# Fitting a nanobody to excinuclease ABC subunit B

A cysteine sits between two acidic residues in a loop of our target, excinuclease ABC subunit B from Flavobacteriia (the sequence may be just one domain). That loop and the neighbouring helices form the site for a nanobody binder.

Target sequence: MNSHQEKISLLSEMIAFAIIDCELHDREYDFLLSISEELEIEKKIFLDLFNKRNELVIIKDEFSRIIHFYRLALLMHCDGILHKKEKTAIHEMGITMGLNPFAMKRILKLMEESPKKIIAPEKLICAFQEQLN

Starting nanobody: EVQVVESGGGLVQPGGSLRLSCAASGFTSDDIVISIAWYRQAPGNQHERVAIIFRNGKTNYPDSVKGRFTISRDNAKNTGYLQMNSLKSEDTAVYYCARKVIEYDTERLYDYWGQGTQVTVSS

Predicted structure:
């Protein structure tokens, strides 16, 4: 379970990622809003994240870091156009979080091969468990 | 009613400078102005973005104006600025301010545009 501060940090990082190419598309905004609701972050706090520079909080739980990586990957695919800056950034963010680079590559490949860029949760877990075994 | 109004355009010689202002009214204090951008359109051309600044301070410029144009914002006055230096004849255009805003009550994202201000660079 993530603390409230960890959830805010995750969402703040997603916002920074969404504007990395200096665009904020409607689908990206809608996705960010839906994640804020899923994480039970209050409206005022969510909107204030657009004012603040990111404050990083270390996410201790590995499964939570995997889910965060997946959310960033979903955000990257929101407009159907993959940007080179986003591909580089998401890989670096995953390494910084301590995620296995081979598992990350496998997940991104599975998403590209998926018609809707969505992966079932069991495939997400399996990709990281296979690297551990 | 939300209104976006540009000012500061005019006639200037090559190498000169102008500072455009983008004022807005009709927003509530709870609304979030996510970004302020400047676009320009010369006759017969499609518009192009020449500067953008996000509320967190991040900016971007196309190569054609990078180093010559600087965008800034004053959140307290709800005003954006475009400082244009070393102006060239190809900078002649109508300049438009655009704002991307999250309305607090609806949580919807909207774009608002001004009517434009003419910038003419000529000898």
């Amino acid at each position: 379970m993530n603390s409230h501060q960890e959830k805010i940090s995750l969402l703040s990082e997603m916002i920074a990622f969404a504007i990395i190419d200096c665009e904020l598309h409607d689908r990206e905004y809608d996705f960010l809003l839906s994640i804020s609701e899923e994480l039970e972050i209050e409206k005022k706090i969510f909107l204030d994240l657009f004012n603040k520079r990111n404050e990083l909080v270390i996410i201790k739980d590995e499964f939570s870091r995997i889910i965060h990586f997946y959310r960033l990957a979903l955000l990257m695919h929101c407009d159907g156009i993959l940007h080179k800056k986003e591909k580089t950034a998401i890989h670096e963010m995953g390494i910084t979080m301590g995620l296995n680079p081979f598992a990350m590559k496998r997940i991104l490949k599975l998403m590209e091969e998926s018609p809707k860029k969505i992966i079932a949760p069991e495939k997400l877990i399996c990709a990281f468990q296979e690297q551990l075994n | 009613e939300v209104q976006v109004v540009e000012s500061g355009g005019g006639l200037v010689q090559p190498g000169g400078s102008l500072r455009l202002s983008c004022a807005a009214s009709g927003f509530t204090s709870d609304d979030i102005v996510i970004s302020i951008a400047w676009y320009r359109q010369a006759p017969g051309n499609q518009h192009e973005r020449v500067a953008i600044i996000f509320r967190n301070g991040k900016t971007n410029y196309p190569d054609s104006v990078k180093g010559r144009f600087t965008i800034s914002r004053d959140n307290a006055k709800n005003t954006g600025y475009l400082q244009m230096n070393s102006l060239k004849s190809e900078d002649t255009a109508v300049y438009y301010c655009a704002r991307k805003v999250i309305e607090y009550d609806t949580e919807r994202l909207y774009d608002y545009w001004g009517q434009g201000t003419q910038v003419t660079v000529s000898s």

Every structure and outcome here comes from computation, with nothing measured at the bench. Residues are numbered sequentially along each chain, without an antibody numbering scheme.

At the start, the binder's CDR2 loop meets the target around Cys22, and its framework residue Arg49 forms a salt bridge with target Glu23. CDR1 and CDR3 cover the target's Leu24, Tyr29, Leu47 and Phe50. In each step, a script makes one or more swaps in the working design, the best binder so far.

## 1. Phe54Trp/Lys100Val/Tyr104Gln

Problem: How does Phe54Trp/Lys100Val/Tyr104Gln change predicted affinity?

Solution: It lowers it, so we keep the starting design. Binder Phe54 rests on target Ile19, Cys22 and Glu23, binder Tyr104 on target Lys43 and Leu47, and binder Lys100 grazes target Leu24. The variant cannot be placed reliably. Enlarging one ring and removing another may spoil the packing.

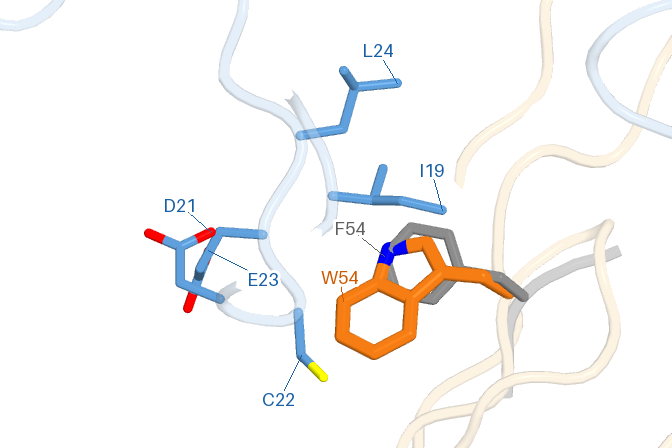
Phe54Trp, overlaid on the earlier pose, with the old side chain gray, the new one orange and target residues including Ile19, Cys22 and Glu23 blue. Here and below, any dashes link polar atoms that lie close in one sampled model; the description keeps to bonds found in a majority of the models.

## 2. Asn60Lys

Problem: What does Asn60Lys do to computed affinity?

Solution: It raises it greatly, and the swap joins the working design. Binder Asn60 simply leans on target Cys22. Lysine instead hydrogen-bonds to the backbone of target Asp21 and forms a salt bridge with Glu23, so its length and positive charge appear to suit this acidic loop. Elsewhere, some packing is lost, while binder Asp105 gains a backbone hydrogen bond to target Lys43.

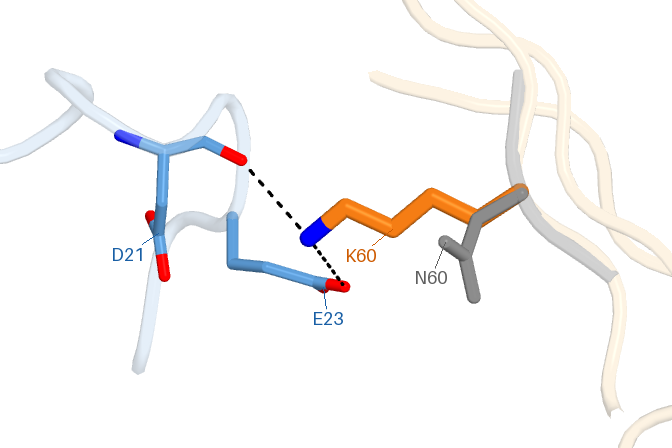
Asn60Lys beside target Asp21 and Glu23, with the old binder overlaid on the new pose.

## 3. Ile34Val/Glu107Gln/Leu109Asn

Problem: Does Ile34Val/Glu107Gln/Leu109Asn compromise modelled binding?

Solution: Yes, severely, and the swaps are dropped. Binder Ile34 and Leu109 both touch target Leu24, while binder Leu109 and Glu107 meet target Tyr29. No trustworthy pose emerges afterwards. A shorter valine and a polar asparagine may cover this hydrophobic patch poorly, though the glutamine could also contribute.

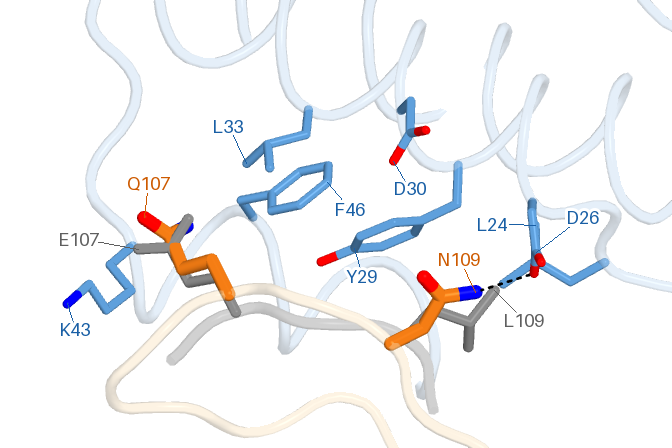
Glu107Gln/Leu109Asn near target Leu24, Tyr29, Leu33 and Lys43.

## 4. Phe54Ile/Lys58Arg/Lys100Trp

Problem: Might Phe54Ile/Lys58Arg/Lys100Trp be expected to bind more poorly?

Solution: Yes, much poorer binding is expected, so the working design stands. Binder Phe54 and Lys58 lie against target Cys22, and binder Lys100 brushes target Leu24 and Asp26. A bulky tryptophan might crowd the loop, but the variant's position is too uncertain to tell.

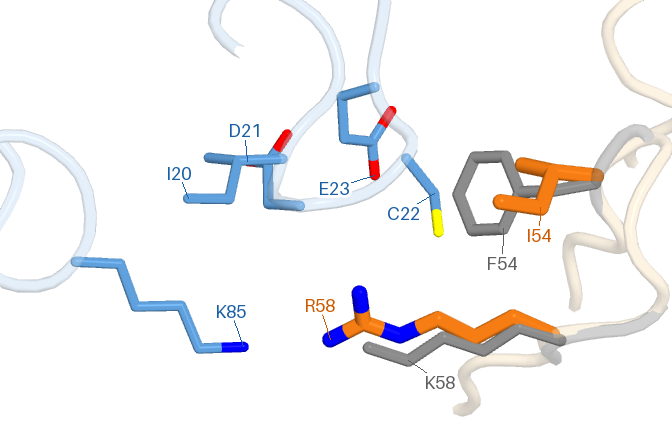
Phe54Ile/Lys58Arg, overlaid on the earlier pose, near target Ile20, Cys22, Glu23 and Lys85.

## 5. Arg55His/Lys100His/Tyr104Asp

Problem: How does predicted affinity respond to Arg55His/Lys100His/Tyr104Asp?

Solution: It falls sharply, and nothing is kept. Binder Arg55 hydrogen-bonds to target Asn51, while binder Tyr104 lies across target Lys43, Lys44 and Leu47. Aspartate might look attractive beside two lysines, but it gives up the ring's broad packing surface. With no dependable pose, that possible cost cannot be separated from the effects of the histidines.

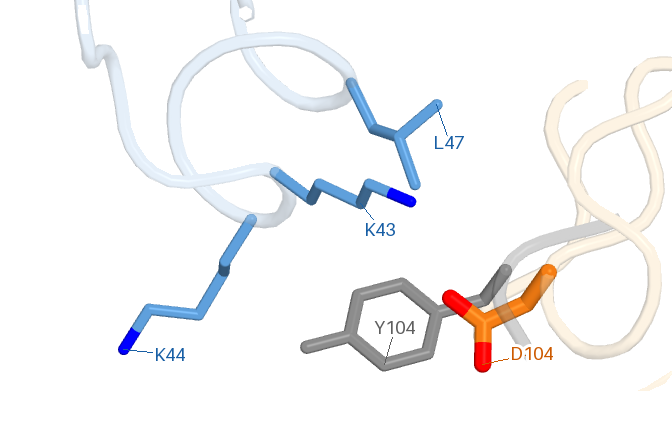
Tyr104Asp beside target Lys43, Lys44 and Leu47.

## 6. Ile32Arg/Tyr104Arg/Asp105Ile

Problem: What happens to computed affinity with Ile32Arg/Tyr104Arg/Asp105Ile?

Solution: It drops steeply, and we discard the variant. Binder Ile32 and Tyr104 share target Leu47, and the backbone of binder Asp105 bonds to target Lys43. The new contacts are unresolved. Adding two arginines and removing an acid plausibly puts too much positive charge near the target's lysines.

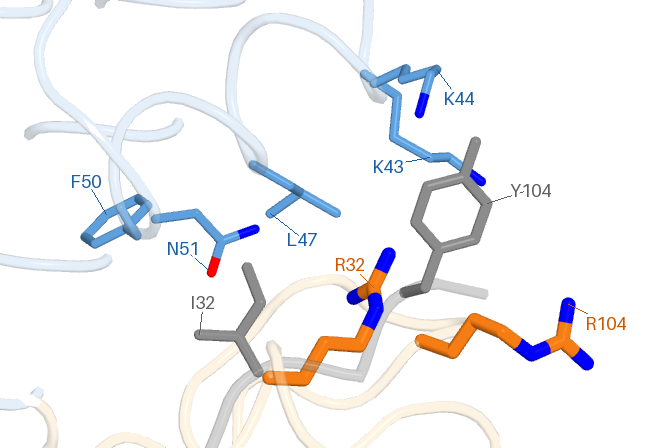
Ile32Arg/Tyr104Arg, overlaid on the earlier pose, near target Lys43, Lys44 and Leu47.

## 7. Ile32Met/Ile52His/Phe54Lys

Problem: Is modelled binding harmed by Ile32Met/Ile52His/Phe54Lys?

Solution: Yes, badly, so the working design is unchanged. Binder Ile32 touches target Leu47, binder Ile52 skims target Glu23, and binder Phe54 covers target Cys22 and Glu23. The variant finds no convincing pose. Making two hydrophobic CDR2 residues polar may cost more than a lysine could gain near the acidic loop.

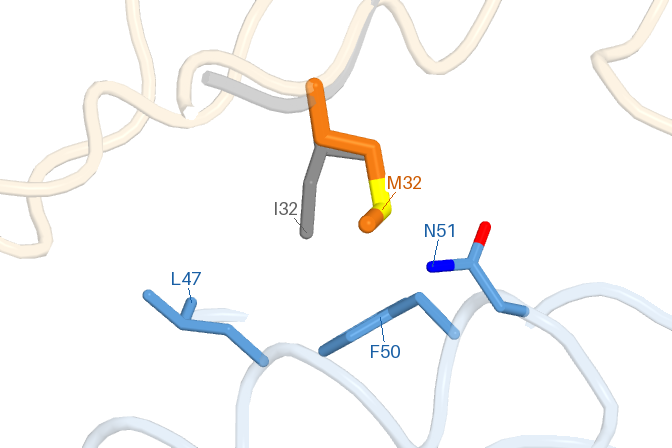
Ile32Met beside target Leu47, Phe50 and Asn51.

## 8. Tyr104Trp

Problem: Should we expect weaker binding from Tyr104Trp?

Solution: Yes, far weaker binding is predicted, and tyrosine stays. Its ring sits on target Lys43, Lys44 and Leu47, whereas the tryptophan variant cannot be placed with confidence. Here a single swap is responsible. Perhaps the larger ring does not fit with CDR3 as it stands.

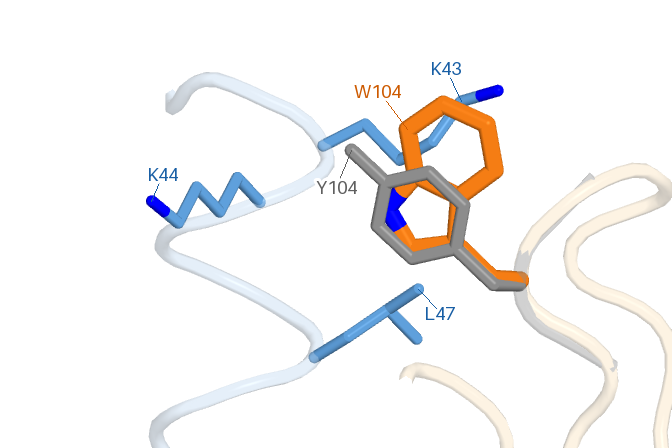
Tyr104Trp beside target Lys43, Lys44 and Leu47.

## 9. Ser35Asn/Arg55Ile/Glu107Gly

Problem: How does Ser35Asn/Arg55Ile/Glu107Gly shift predicted affinity?

Solution: It lowers it greatly, and the swaps are set aside. Binder Ser35 has no consistent partner. Isoleucine cannot reproduce binder Arg55's hydrogen bond to target Asn51, and glycine removes the side chain that binder Glu107 lays against target Leu33 and Lys43. Without a reliable pose, any of the three could be responsible.

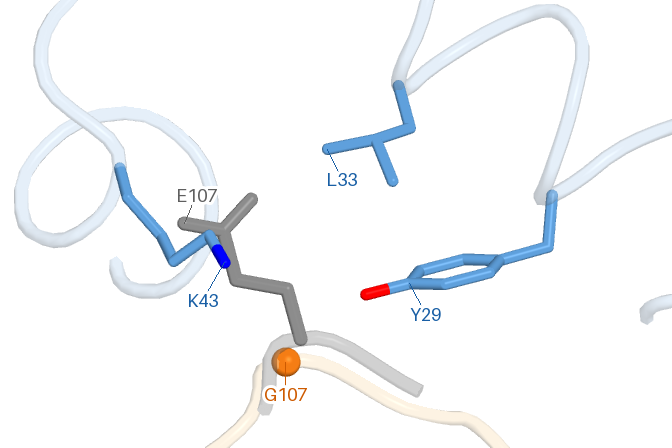
Glu107Gly near target Tyr29, Leu33 and Lys43.

## 10. Tyr104Trp/Glu107Gly/Tyr110Val

Problem: What does Tyr104Trp/Glu107Gly/Tyr110Val do to computed affinity?

Solution: It raises it, and all three swaps enter the working design. Binder Trp104 lies along target Lys44, Leu47 and Asp48, with a backbone hydrogen bond to Lys44. Binder Gly107 keeps the backbone bond to target Tyr29 while shedding a negative charge near target Glu37. Binder position 110 has no stable contact before or after.

Tryptophan alone fares badly in step 8, so one or both companions evidently change how it is tolerated, perhaps by letting CDR3 settle differently.

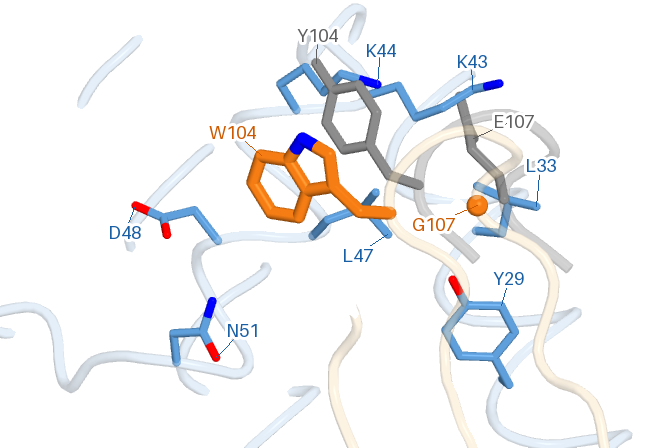
Tyr104Trp/Glu107Gly near target Tyr29, Lys44, Leu47 and Asp48.

## 11. Arg55Asn

Problem: Does Arg55Asn compromise predicted binding?

Solution: Yes, it weakens it, so arginine stays. Binder Arg55 hydrogen-bonds to target Asn51, but the shorter asparagine only grazes target Phe50 and Asn51. Binder Ile32 also loses its packing against target Phe50. In this setting, asparagine seems unable to reach a partner.

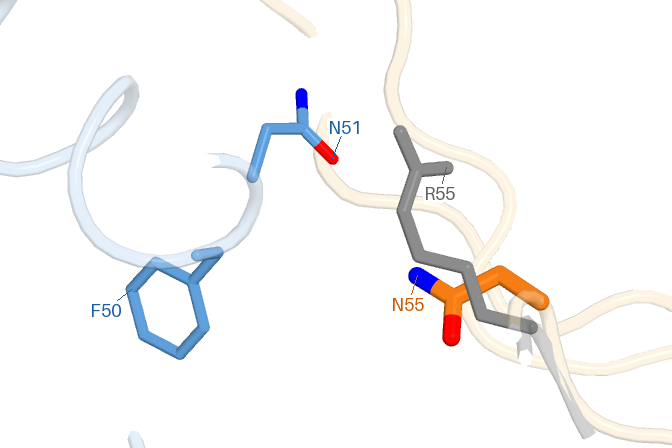
Arg55Asn beside target Phe50 and Asn51.

## 12. Ile32Asn/Lys58Phe/Lys60Tyr

Problem: Is Ile32Asn/Lys58Phe/Lys60Tyr expected to bind more poorly?

Solution: Yes, much more poorly, and it is not carried forward. Binder Ile32 contacts target Leu47, Phe50 and Asn51, whereas asparagine hardly reaches Leu47. Both new rings touch target Cys22, but binder Lys60's bonds to target Asp21 and Glu23 disappear, and the pose shifts. The rings apparently cannot offset the lost packing and polar contacts.

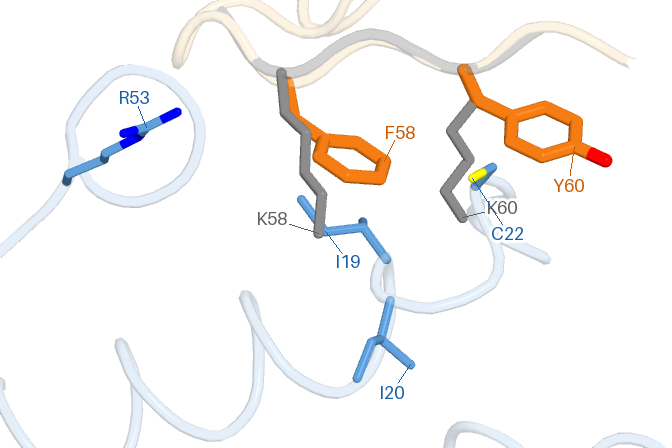
Lys58Phe/Lys60Tyr near target Ile19, Ile20 and Cys22, with the old binder overlaid on the new pose.

## 13. Ser35Asn/Phe54Val/Arg55Asn

Problem: How does Ser35Asn/Phe54Val/Arg55Asn change modelled affinity?

Solution: It raises it, making this the working design. Unlike serine, binder Asn35 hydrogen-bonds to the backbone of target Cys22. Binder Val54 sits on target Ile19 and Cys22, and binder Asn55 trades arginine's bond to target Asn51 for one to the backbone of Phe50. Binder Lys58 gains a bond to the backbone of target Ile20, while binder Lys60 loses its hydrogen bond and salt bridge.

Arg55Asn alone is unfavourable in step 11, so context matters again. The smaller valine may let both asparagines reach the target's backbone.

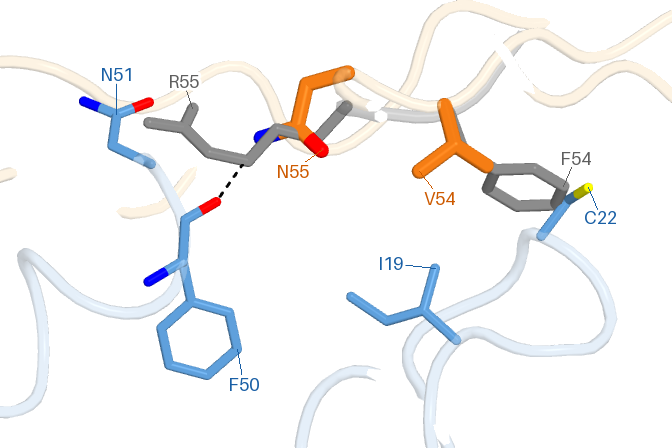
Phe54Val/Arg55Asn near target Ile19, Cys22, Phe50 and Asn51, with the old binder overlaid on the new pose.

## 14. Ile32Met/Asn56Asp/Leu109Val

Problem: What does Ile32Met/Asn56Asp/Leu109Val do to predicted affinity?

Solution: It cuts it sharply, so we keep the working design. Binder Ile32 fits against target Leu47, Phe50 and Asn51, and binder Leu109 against target Leu24 and Tyr29. Binder Asn56 has no regular contact. The variant's pose is uncertain, but both packing residues stay hydrophobic, hinting that shape matters too, unless the new charge is to blame.

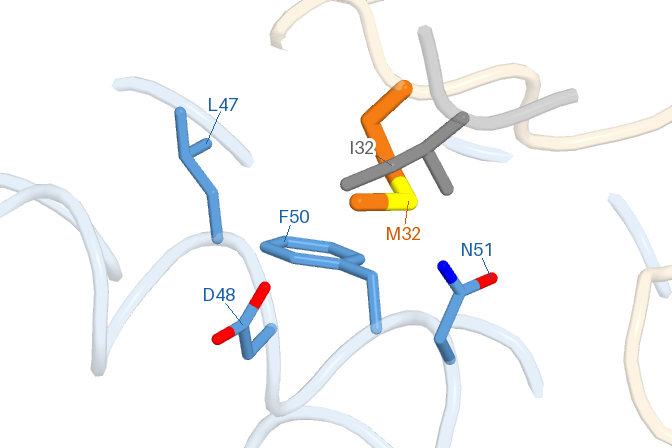
Ile32Met near target Leu47, Asp48, Phe50 and Asn51.

## 15. Ile32Val/Asn35Tyr/Asp105Leu

Problem: Does computed binding suffer with Ile32Val/Asn35Tyr/Asp105Leu?

Solution: Yes, heavily, and the swaps are dropped. Binder Val32 no longer reaches target Phe50, and binder Tyr35 loses the hydrogen bond to target Cys22. Binder position 105 stays peripheral, while binder Lys100 loses a bond to the backbone of target Leu24. A few contacts form elsewhere, apparently without making up the difference.

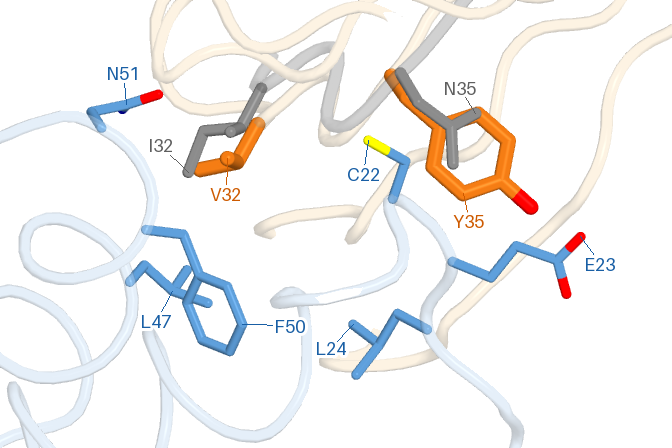
Ile32Val/Asn35Tyr near target Cys22, Leu24, Leu47 and Phe50.

## 16. Lys60Asn

Problem: Might Lys60Asn be expected to weaken binding?

Solution: No, predicted binding is about the same, and the working design retains lysine. By now binder Lys60 only brushes target Asp21 and Cys22, and asparagine similarly skims target Cys22 and Lys85. The bonds gained in step 2 are gone after step 13, which probably leaves little to lose.

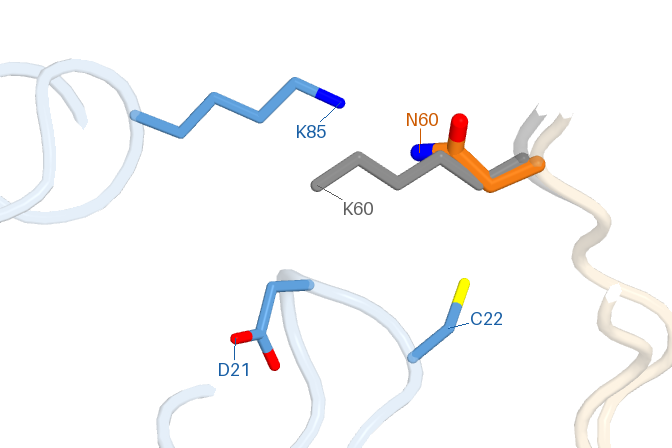
Lys60Asn near target Asp21, Cys22 and Lys85.

## 17. Ile32Tyr/Asn35Tyr/Lys100Phe

Problem: How does Ile32Tyr/Asn35Tyr/Lys100Phe affect predicted affinity?

Solution: It lowers it greatly, and the variant is discarded. Binder Asn35 and Lys100 hydrogen-bond to the target backbone at Cys22 and Leu24, and binder Ile32 nestles against target Leu47, Phe50 and Asn51. Three aromatic rings may break those bonds and crowd the interface, though there is no reliable pose to confirm it.

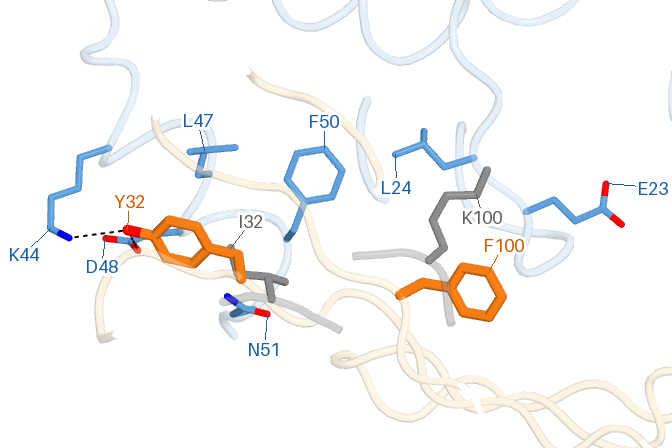
Ile32Tyr/Lys100Phe near target Glu23, Leu24, Leu47 and Phe50.

## What this target wants

The best design is the one from step 13, carrying Ser35Asn/Phe54Val/Arg55Asn/Asn60Lys/Tyr104Trp/Glu107Gly/Tyr110Val. It is predicted to bind far better than the start, with moderate confidence in the modelled interface.

Final nanobody: EVQVVESGGGLVQPGGSLRLSCAASGFTSDDIVINIAWYRQAPGNQHERVAIIVNNGKTKYPDSVKGRFTISRDNAKNTGYLQMNSLKSEDTAVYYCARKVIEWDTGRLVDYWGQGTQVTVSS

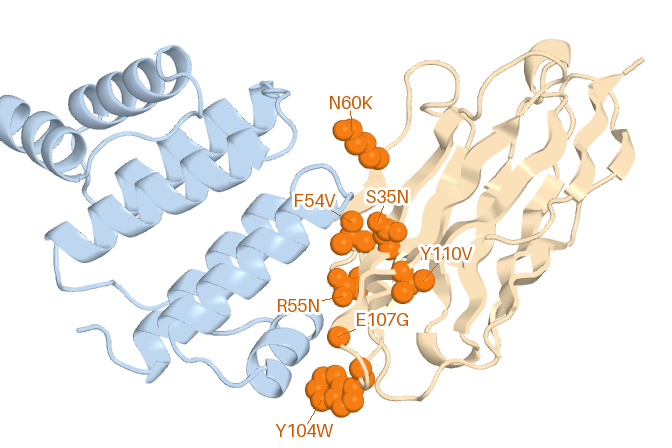
The whole final complex, with the target pale blue, the binder pale orange and side chains that differ from the start as orange spheres.

The predictions favour well-fitted hydrophobic side chains over the target's Leu24, Tyr29, Leu47 and Phe50, supplied by binder Ile32, Ile34, Ile102 and Leu109. Every variant that changes binder position 32 or 109 does much worse, although each carries other swaps too. Binder position 104 appears to need an aromatic ring, with tryptophan favoured only alongside Gly107 and Val110.

Around the cysteine loop, the predictions favour compact packing from binder Ile52 and Val54, together with hydrogen bonds to the target's backbone. Binder Asn35, Lys58 and Lys100 reach target Cys22, Ile20 and Leu24 respectively, and binder Asn55 does the same at target Phe50. Binder Arg49 pairs with target Glu23, while lysine at binder position 60 seems to help only when it can bond to the loop.

The combinations to avoid put polar or charged residues on the hydrophobic patch, bulky rings at binder positions 35 or 100, or extra positive charge near target Lys43 and Lys44. Judge each side chain with its neighbours, since binder Trp104 and Asn55 each lower predicted affinity when introduced alone, yet both belong to the best design.